# Antibody recognition of a helix and loop on CyaY

This site on the iron donor protein CyaY poses a mixed chemical problem. Aromatic rings and a proline lie among charged side chains, so a binder must cover nonpolar surface while supplying partners for the polar groups it shields from water.

Target sequence: MEKCNFNDSIKETLIKLYEKLFKSPFTSDIDLNNNVLTWKVANIGDYVFNKQSPTKQLWISSPISGPIKFDFVDCKFYNKKSDLFFKKYIRNELSSIKLRHNEK

Starting antibody Fv: VH: QVQLKESGPGLVAPSQSLSITCTVSGFQLTRYFVNWVRQPPGKGLEWLGMIKLFIKTNYNSALKSRLSISKDNSKSQVFLKMNSLHTDDTARYYCARQYNGGFHYWGQGTTLTVSS VL: DIQMTQSPASLSASVGETVTITCRASGNINLEVAWYQQKQGKSPQLLVYYTDFLADGVPSRFSGSGSGTQYSLKINSLQPEDFGSYYCQHSFNDPYTFGGGTKLEIK

This is the structural model for those sequences.
């Protein structure tokens, strides 16, 4: 019994991410269109979260930590090189943004 | 300028249904969440529910079976429907625009009285 | 559901004093708290969001703080226009909930 697929999982992940980031006080702009989520963070820079169908990956460009890719593994998005699940990655990025905000 | 304005029936009998419209201007409903909040006379604020950008809704757990929130983006309107009214539903009803973790803009509210 | 326990329920203070209103969440809300002021007969107005961000036009004598389950709104150098009701509210998860409110009266 197959429980999940990449196309449904990435769509749900991007919609949930959009809703989480929309609530962030650091957001100056956010847009989700054609499986590309663009997030502009005040005084820091722009994130891009992009679906990569040929490789079944989630690609991210972070103005803080640079590029990273997440593989679709067991219904989750995971980066083997850093041993990070996507949810933990996002928590780490939000924490870093808060720290930079507090530094002035 | 961002504005929200609630309009409703004012007085409704018990067991009937409520329909309140929030008409918005100065922003697009495709870009902001809208929340509904009520306040019984002399009492505190109670969150009722919300409608998000992709028509997904969330509701107060205790009222969930009686509530429906919808919107018409082209008319700039958000709708609150509540069924099976009782006198405890007497309150002032607000709609509010959510952005970045706060409700930055509120309507003036509209009063609903449920009385037999 | 996460409940917000707000205290005190009422508070009297003199102009120039500093007051603190607190909210305790029944679970961790990860800084996702807002504070609202409501003057009699008026709609609520946002003071603070995400724990410590001031809304536009809010005087700097208002400040928020906290983490985890414990959050506070502080009003320094209380002014006559600050009397009214204050509410905390979390937006961490569904459903959102408000605290029970604090009525602030000026002596």
């Amino acid at each position: 019994m197959e429980k999940c697929n990449f196309n449904d999982s990435i769509k749900e992940t991007l919609i949930k991410l959009y809703e989480k980031l929309f609530k962030s006080p650091f957001t100056s702009d956010i847009d989700l269109n054609n499986n590309v989520l663009t997030w502009k963070v005040a005084n820091i820079g722009d994130y891009v979260f992009n679906k990569q169908s040929p490789t079944k990956q989630l690609w991210i460009s972070s103005p803080i930590s640079g590029p990273i890719k997440f593989d679709f593994v067991d219904c989750k998005f995971y980066n083997k090189k850093s041993d990070l699940f996507f949810k933990k990655y996002i928590r780490n990025e939000l924490s870093s943004i808060k720290l930079r905000h507090n530094e002035k | 300028q961002v504005q929200l304005k609630e309009s409703g029936p004012g007085l409704v009998a018990p067991s009937q249904s409520l329909s309140i419209t929030c008409t918005v201007s100065g922003f697009q409903l495709t870009r902001y969440f809208v929340n509904w909040v009520r306040q019984p006379p002399g009492k505190g604020l109670e969150w009722l529910g919300m409608i998000k950008l992709f028509i997904k809704t969330n509701y107060n757990s205790a009222l969930k079976s009686r509530l429906s929130i919808s919107k018409d983006n082209s008319k700039s309107q958000v709708f609150l429907k509540m069924n099976s009214l009782h006198t405890d539903d007497t309150a002032r009803y607000y709609c509010a625009r959510q952005y970045n973790g706060g409700f930055h803009y509120w309507g003036q509210g509209t009063t609903l009285t449920v009385s037999s | 559901d996460i409940q917000m326990t707000q205290s005190p329920a009422s508070l009297s203070a003199s102009v120039g004093e500093t007051v603190t209103i607190t909210c305790r969440a029944s679970g961790n809300i990860n800084l996702e708290v807002a504070w609202y002021q409501q003057k009699q007969g008026k709609s609520p107005q946002l003071l603070v969001y995400y724990t410590d961000f001031l809304a536009d036009g809010v005087p700097s004598r208002f400040s928020g703080s906290g983490s985890g389950t414990q959050y506070s709104l502080k009003i320094n150098s209380l002014q006559p226009e600050d009397f009214g009701s204050y509410y905390c509210q979390h937006s961490f998860n569904d459903p959102y909930t408000f605290g029970g409110g604090t009525k602030l009266e000026i002596k």

All structures and binding outcomes here are computed predictions, not measurements. Numbering is sequential along each chain rather than by antibody convention. Binder residues are marked heavy or light, and all others belong to the target.

## Packing around Y18 and P25

Round 1 mutates L to H at heavy position 53 and N to V at heavy position 100, whose original side chains rest against Y18 and P25, respectively. With both introduced, the predicted verdict is severe impairment. No reliable pose emerges to explain it, and the starting design remains the parent sequence.

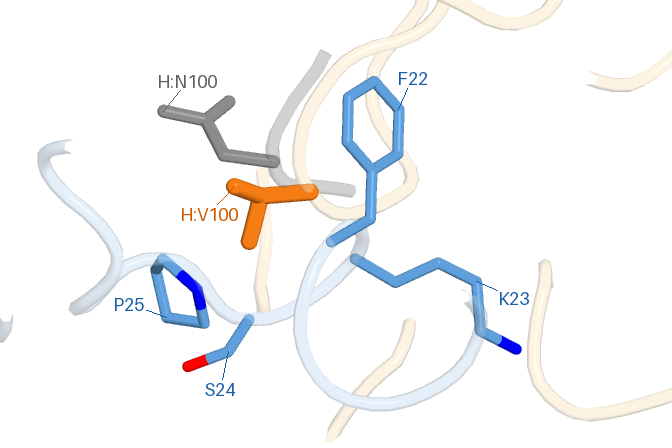
Heavy N to V at position 100 is overlaid on the parent pose near S24 and P25, with the old side chain gray, the new orange and target residues blue. Throughout, dashed lines are the polar contacts of just the one model drawn; the text counts only contacts that most of the models share.

Round 2 mutates F to M at light position 53, which contacts P25, F26 and H101. Modelling places the variant far below the parent sequence. Its pose is uncertain, but flexible methionine plausibly cannot replace a flat ring against these three cyclic side chains.

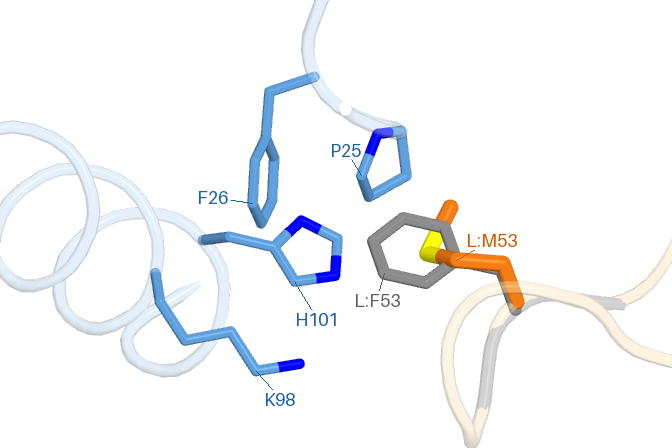
Light F to M at position 53 is overlaid on the parent pose near P25, F26 and H101.

## The helix face and adjoining loop

Round 3 makes three heavy mutations: R to K at position 31, F to Y at 33 and Q to E at 98. The arginine grazes F22, the phenylalanine covers E19 and F22, and the glutamine brushes F22 and K23. The combination is predicted to favor binding and becomes the parent sequence.

Heavy K31 forms a salt bridge with D29 and a backbone hydrogen bond to Y18, while heavy Y33 packs only against F22. Heavy K56 replaces heavy K52 as the partner of E19, and heavy G101 loses its backbone bond to K23. The gains may outweigh the losses, but no mutation is isolated.

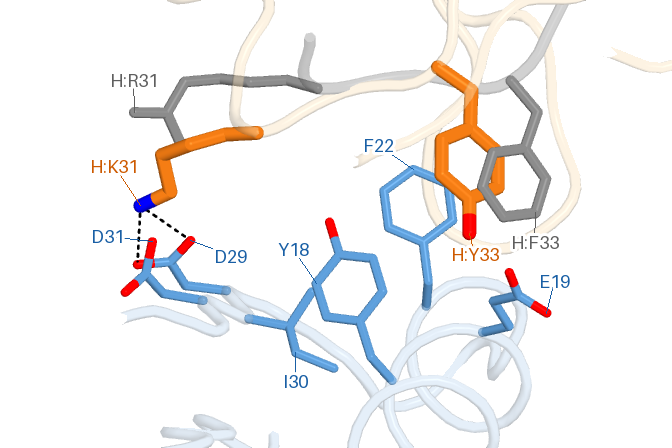
Heavy R to K at position 31 and F to Y at 33 appear with Y18, E19, F22 and D29.

Round 4 mutates Y to I at light position 50, which lies against P25, and N to V at light position 93, which has no lasting contact. The modelled complex is less stable, and the pair is discarded. Isoleucine still reaches P25, though an aromatic face may suit proline better.

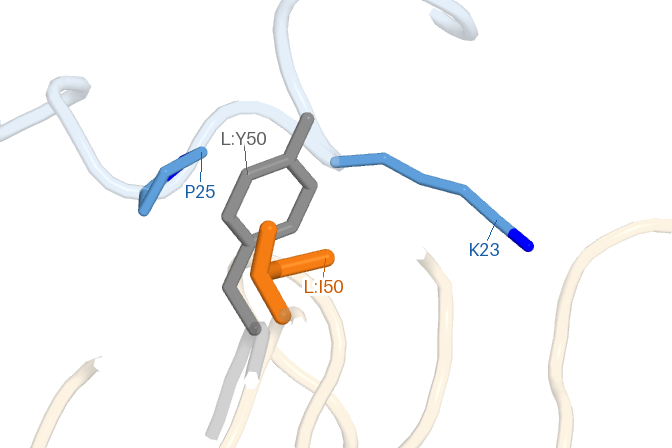
Light Y to I at position 50 appears beside K23 and P25.

## The surroundings of K23

Round 5 mutates G to S at heavy position 101, which only skims F22 and K23. The model indicates a stronger interface, and the mutation is kept. Serine hydrogen-bonds to the K23 backbone. K23 also gains a salt bridge with heavy E98 and a hydrogen bond with light Y96, and heavy N100 bonds to the S24 backbone, although heavy K31 loses its Y18 bond. The small hydroxyl side chain appears to organize a polar network.

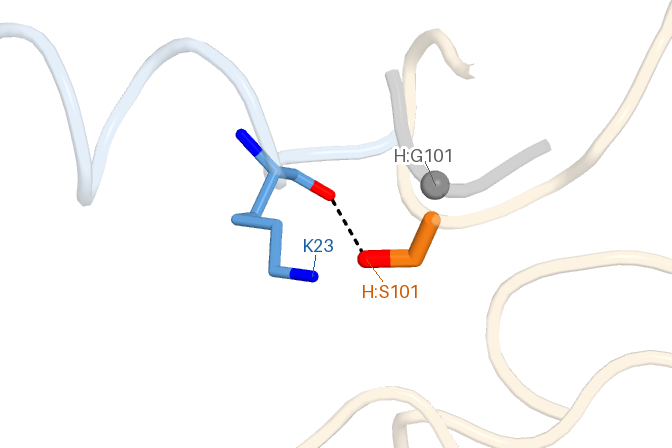
Heavy G to S at position 101 appears beside K23.

Round 6 makes three heavy mutations: Y to N at position 32, which grazes F22, and E to T at 98 and S to Q at 101, both partners of K23. Modelled in complex, this variant seems a much weaker binder and is dropped. Glutamine keeps the backbone bond, but K23 loses its links to heavy position 98 and light Y96, probably leaving its charge less well compensated.

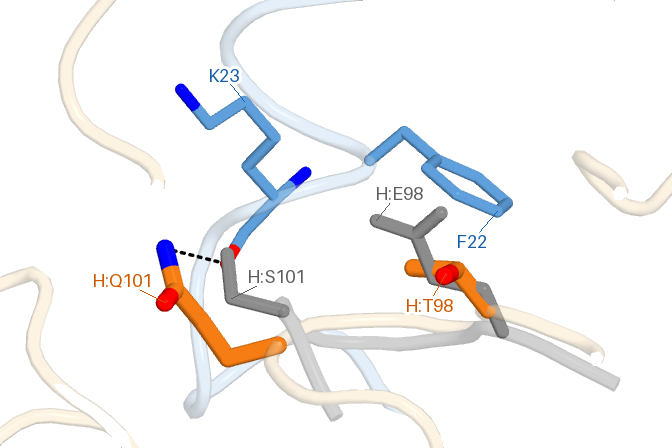
Heavy S to Q at position 101 and E to T at 98 appear with F22 and K23.

Round 7 combines S to Q at heavy position 101 with Y to L at light position 50 and S to Y at light position 91. Both serines hydrogen-bond with K23, and the tyrosine contacts P25. The predicted verdict is a large impairment, so the parent sequence stands. Crowding near K23 is possible, but there is no dependable pose to show it.

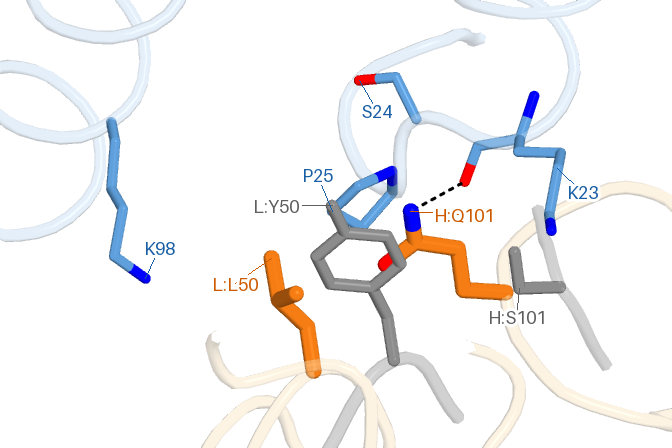
Heavy S to Q at position 101 and light Y to L at 50 appear near K23 and P25.

## The F22 patch and its borders

Round 8 mutates Y to T at heavy position 99, which covers F22 and T27, along with two K23 partners: S to Q at light position 91 and Y to F at light position 96. Prediction puts the variant far below the parent sequence. The pose shifts, threonine gives up the ring's packing, and light F96 lacks the hydroxyl that bonded to K23. Either loss could contribute.

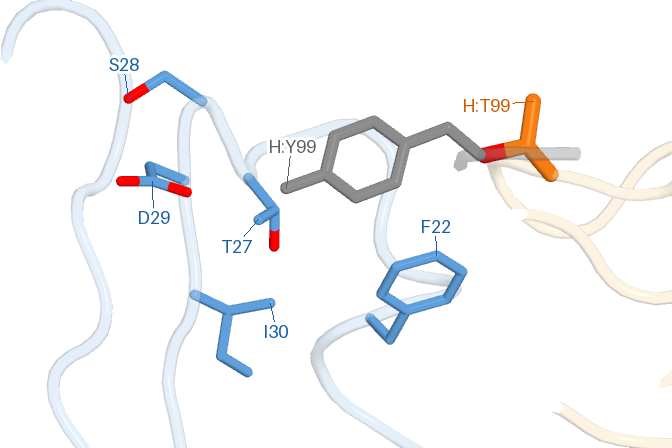
Heavy Y to T at position 99 appears with F22, T27 and S28.

Round 9 mutates the same ring over F22 and T27, Y to F at heavy position 99. It adds T to A at light position 51 and D to T at light position 94, neither in steady contact. The set is expected to favor binding and is carried forward. Heavy F99 extends its packing to S28, while heavy K56 loses its E19 salt bridge. Removing the hydroxyl may let the ring settle better, though the light mutations could also matter.

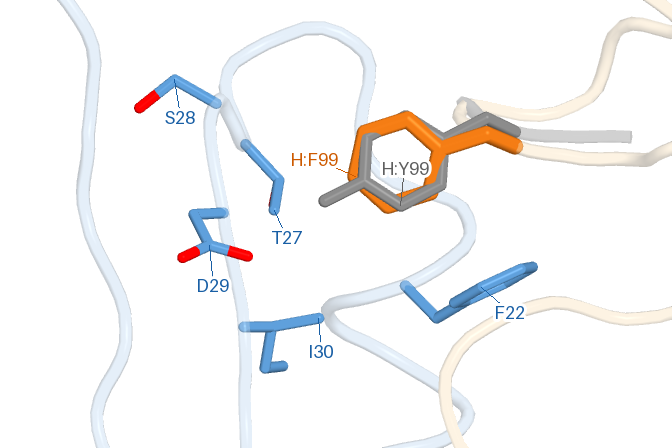
Heavy Y to F at position 99 appears with F22, T27 and S28.

Round 10 mutates T to S at heavy position 30, which has no persistent contact. The computed complex is about equally stable, and the parent sequence is unchanged. Serine also stays clear of the target, so the methyl group seems unimportant here.

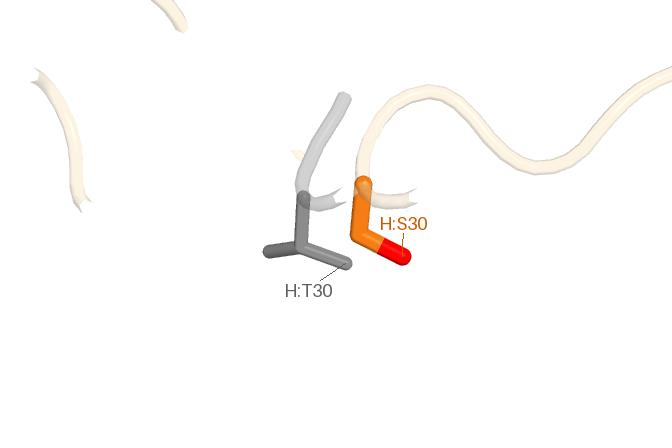
Heavy T to S at position 30 appears with no target residue close enough to draw.

Round 11 makes three heavy mutations: Y to F at position 33, K to L at 56 and S to Q at 101. The original residues respectively cover F22, graze E19 and bond to the K23 backbone. The model indicates a greatly weakened interface, and the set is rejected. Heavy F33 adds E19 packing, but K23 loses its bonds to heavy E98 and light Y96. As in round 6, glutamine presses against K23 and may displace these partners.

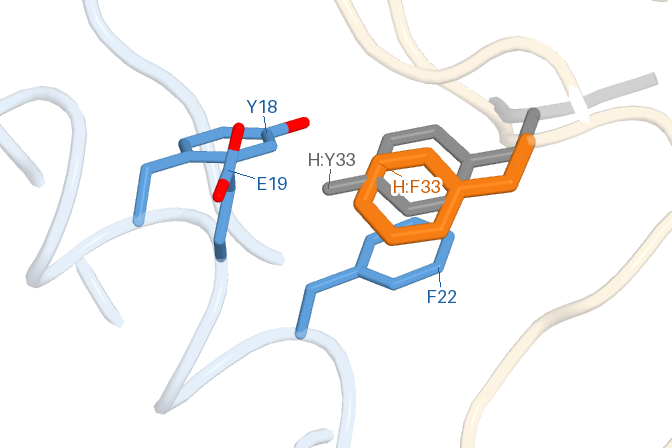
Heavy Y to F at position 33 appears with Y18, E19 and F22.

Round 12 mutates Y to L at heavy position 32, N to S at heavy position 100 and Y to H at light position 49. Heavy Y32 brushes F22, the other two contact P25, and heavy N100 also bonds to the backbone of F22, S24 and T27. The modelled variant seems a far weaker binder and is set aside. Leucine makes no steady contact, but serine and histidine preserve their predecessors' interactions, so the contacts do not explain so large a drop.

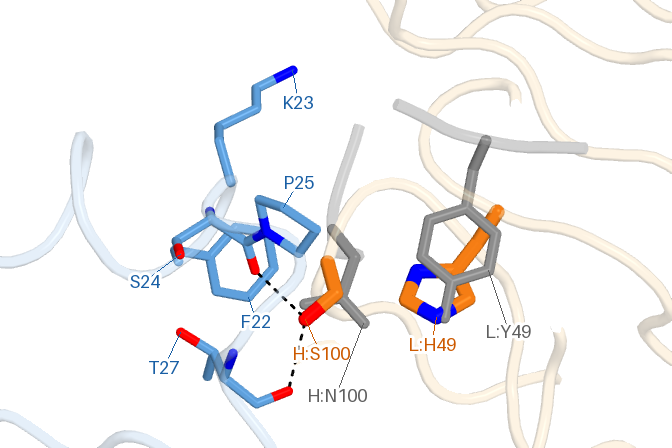
Heavy N to S at position 100 and light Y to H at 49 appear with F22, S24, P25 and T27.

Round 13 mutates Y to V at heavy position 32 and Y to I at heavy position 33, which respectively skim and cover F22. The predicted verdict is impairment, and neither is kept. Both contacts persist, though branched aliphatic side chains may fit F22 less well than rings.

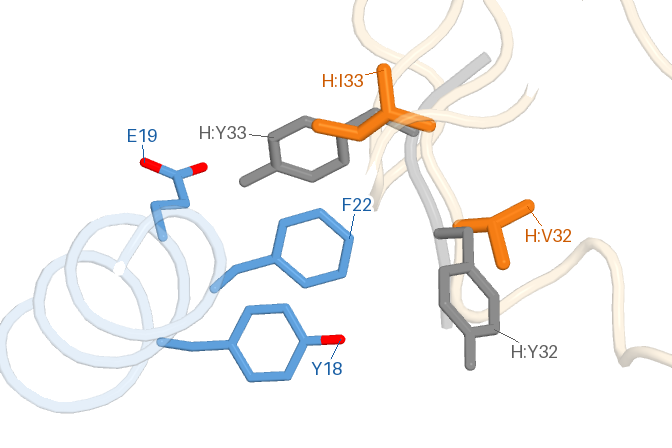
Heavy Y to V at position 32 and Y to I at 33 appear with Y18, E19 and F22.

## The surface from Y18 to S28

Round 14 mutates L to A at heavy position 53, N to Y at heavy position 58 and S to A at light position 91. The leucine contacts Y18, the asparagine has no stable partner, and the serine makes a backbone hydrogen bond to K23. Modelling places the variant above the parent sequence, which it replaces.

Light A91 keeps the bond, which needs no hydroxyl, and heavy Y58 remains out of steady contact. Heavy A53 only grazes Y18, while heavy F54 now packs there and heavy Y32 settles against F22. The smaller residue may make room for its aromatic neighbor, though the three contributions cannot be separated.

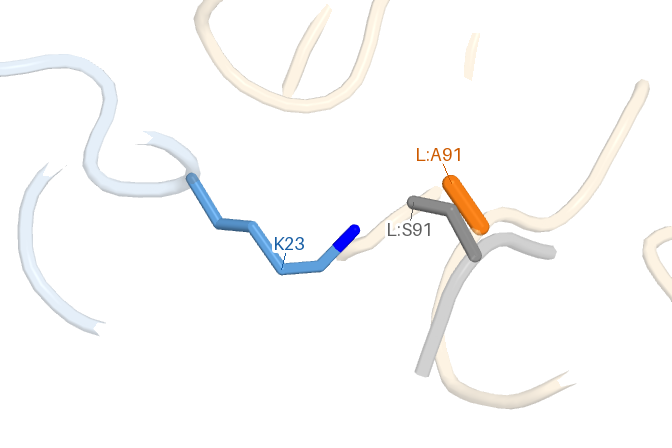
Light S to A at position 91 appears beside K23.

Round 15 mutates T to S at heavy position 30, now brushing Y18, and Y to F at heavy position 33, which covers F22. The pair is predicted to favor binding and is retained. Serine still only brushes Y18, whereas heavy F33 spans E19, F22 and K23. The ring is the likelier contributor, although serine alone was tested only in an earlier parent sequence. This suggests that the same ring mutation was outweighed by its companions in round 11.

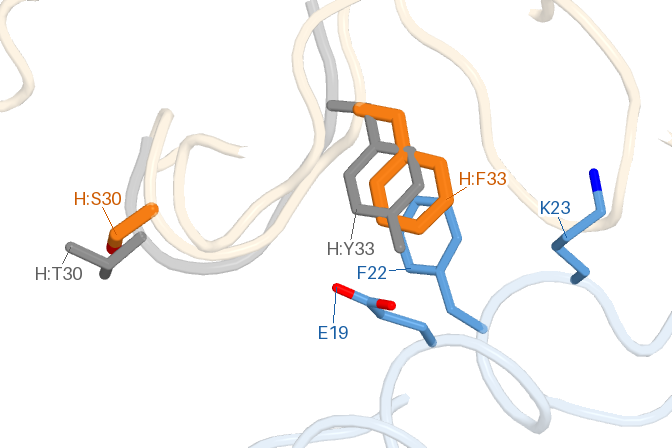
Heavy Y to F at position 33 and T to S at 30 appear with E19, F22 and K23.

Round 16 mutates F to N at heavy position 99, which covers F22, T27 and S28, and Y to W at light position 49, which contacts P25. The computed complex is less stable, and the parent sequence stays. Tryptophan still meets P25, but asparagine merely grazes F22, heavy N100 loses its F22 backbone bond, and light F53 leaves F26. The lost phenyl ring may have braced its loop as well as covering the target.

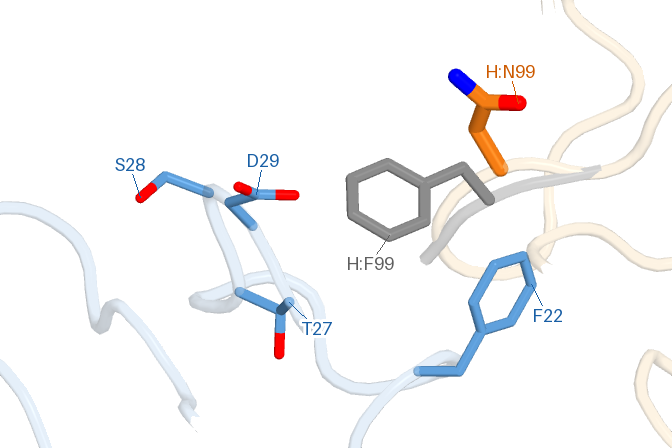
Heavy F to N at position 99 appears with F22, T27 and S28.

## The assembled interface

The best design comes from round 15 and builds on rounds 3, 5, 9 and 14. It is predicted to bind far better than the start, with a confidently modelled interface.

Final sequence: VH: QVQLKESGPGLVAPSQSLSITCTVSGFQLSKYFVNWVRQPPGKGLEWLGMIKAFIKTYYNSALKSRLSISKDNSKSQVFLKMNSLHTDDTARYYCAREFNSGFHYWGQGTTLTVSS VL: DIQMTQSPASLSASVGETVTITCRASGNINLEVAWYQQKQGKSPQLLVYYADFLADGVPSRFSGSGSGTQYSLKINSLQPEDFGSYYCQHAFNTPYTFGGGTKLEIK

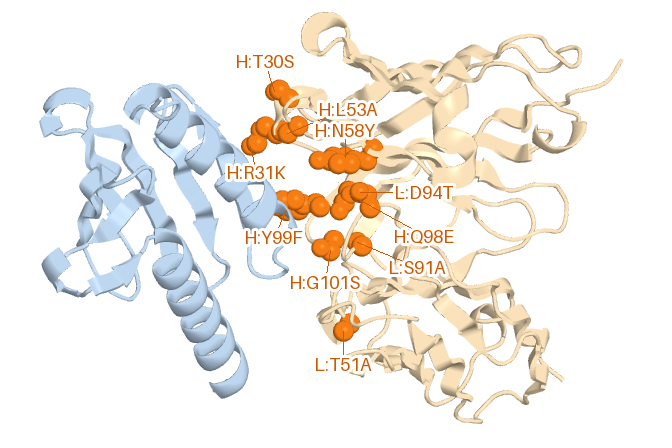
The final complex shows the target in pale blue and the binder in pale orange, with side chains that differ from the start as orange spheres.

The predictions favor aromatic cover around a polar center. Rings at heavy positions 32, 33 and 99 surround F22, with phenylalanine at 33 and 99 in the best design, and heavy F54 covers I15, Y18 and L32. Light Y49, light Y50 and light F53 enclose P25, with the clearest single-mutation evidence supporting light F53.

At K23, the predictions favor acidic partners at heavy E98 and light E32, hydroxyls at heavy S101 and light Y96, and a small residue at light position 91. Heavy N100 bonds to the neighboring target backbone, while heavy K31 and heavy K52 pair with D29 and E19. They disfavor replacing the interface rings with nonaromatic side chains, removing partners of K23, and adding bulk at heavy position 101 or light position 91, although most of that evidence comes from combined mutations.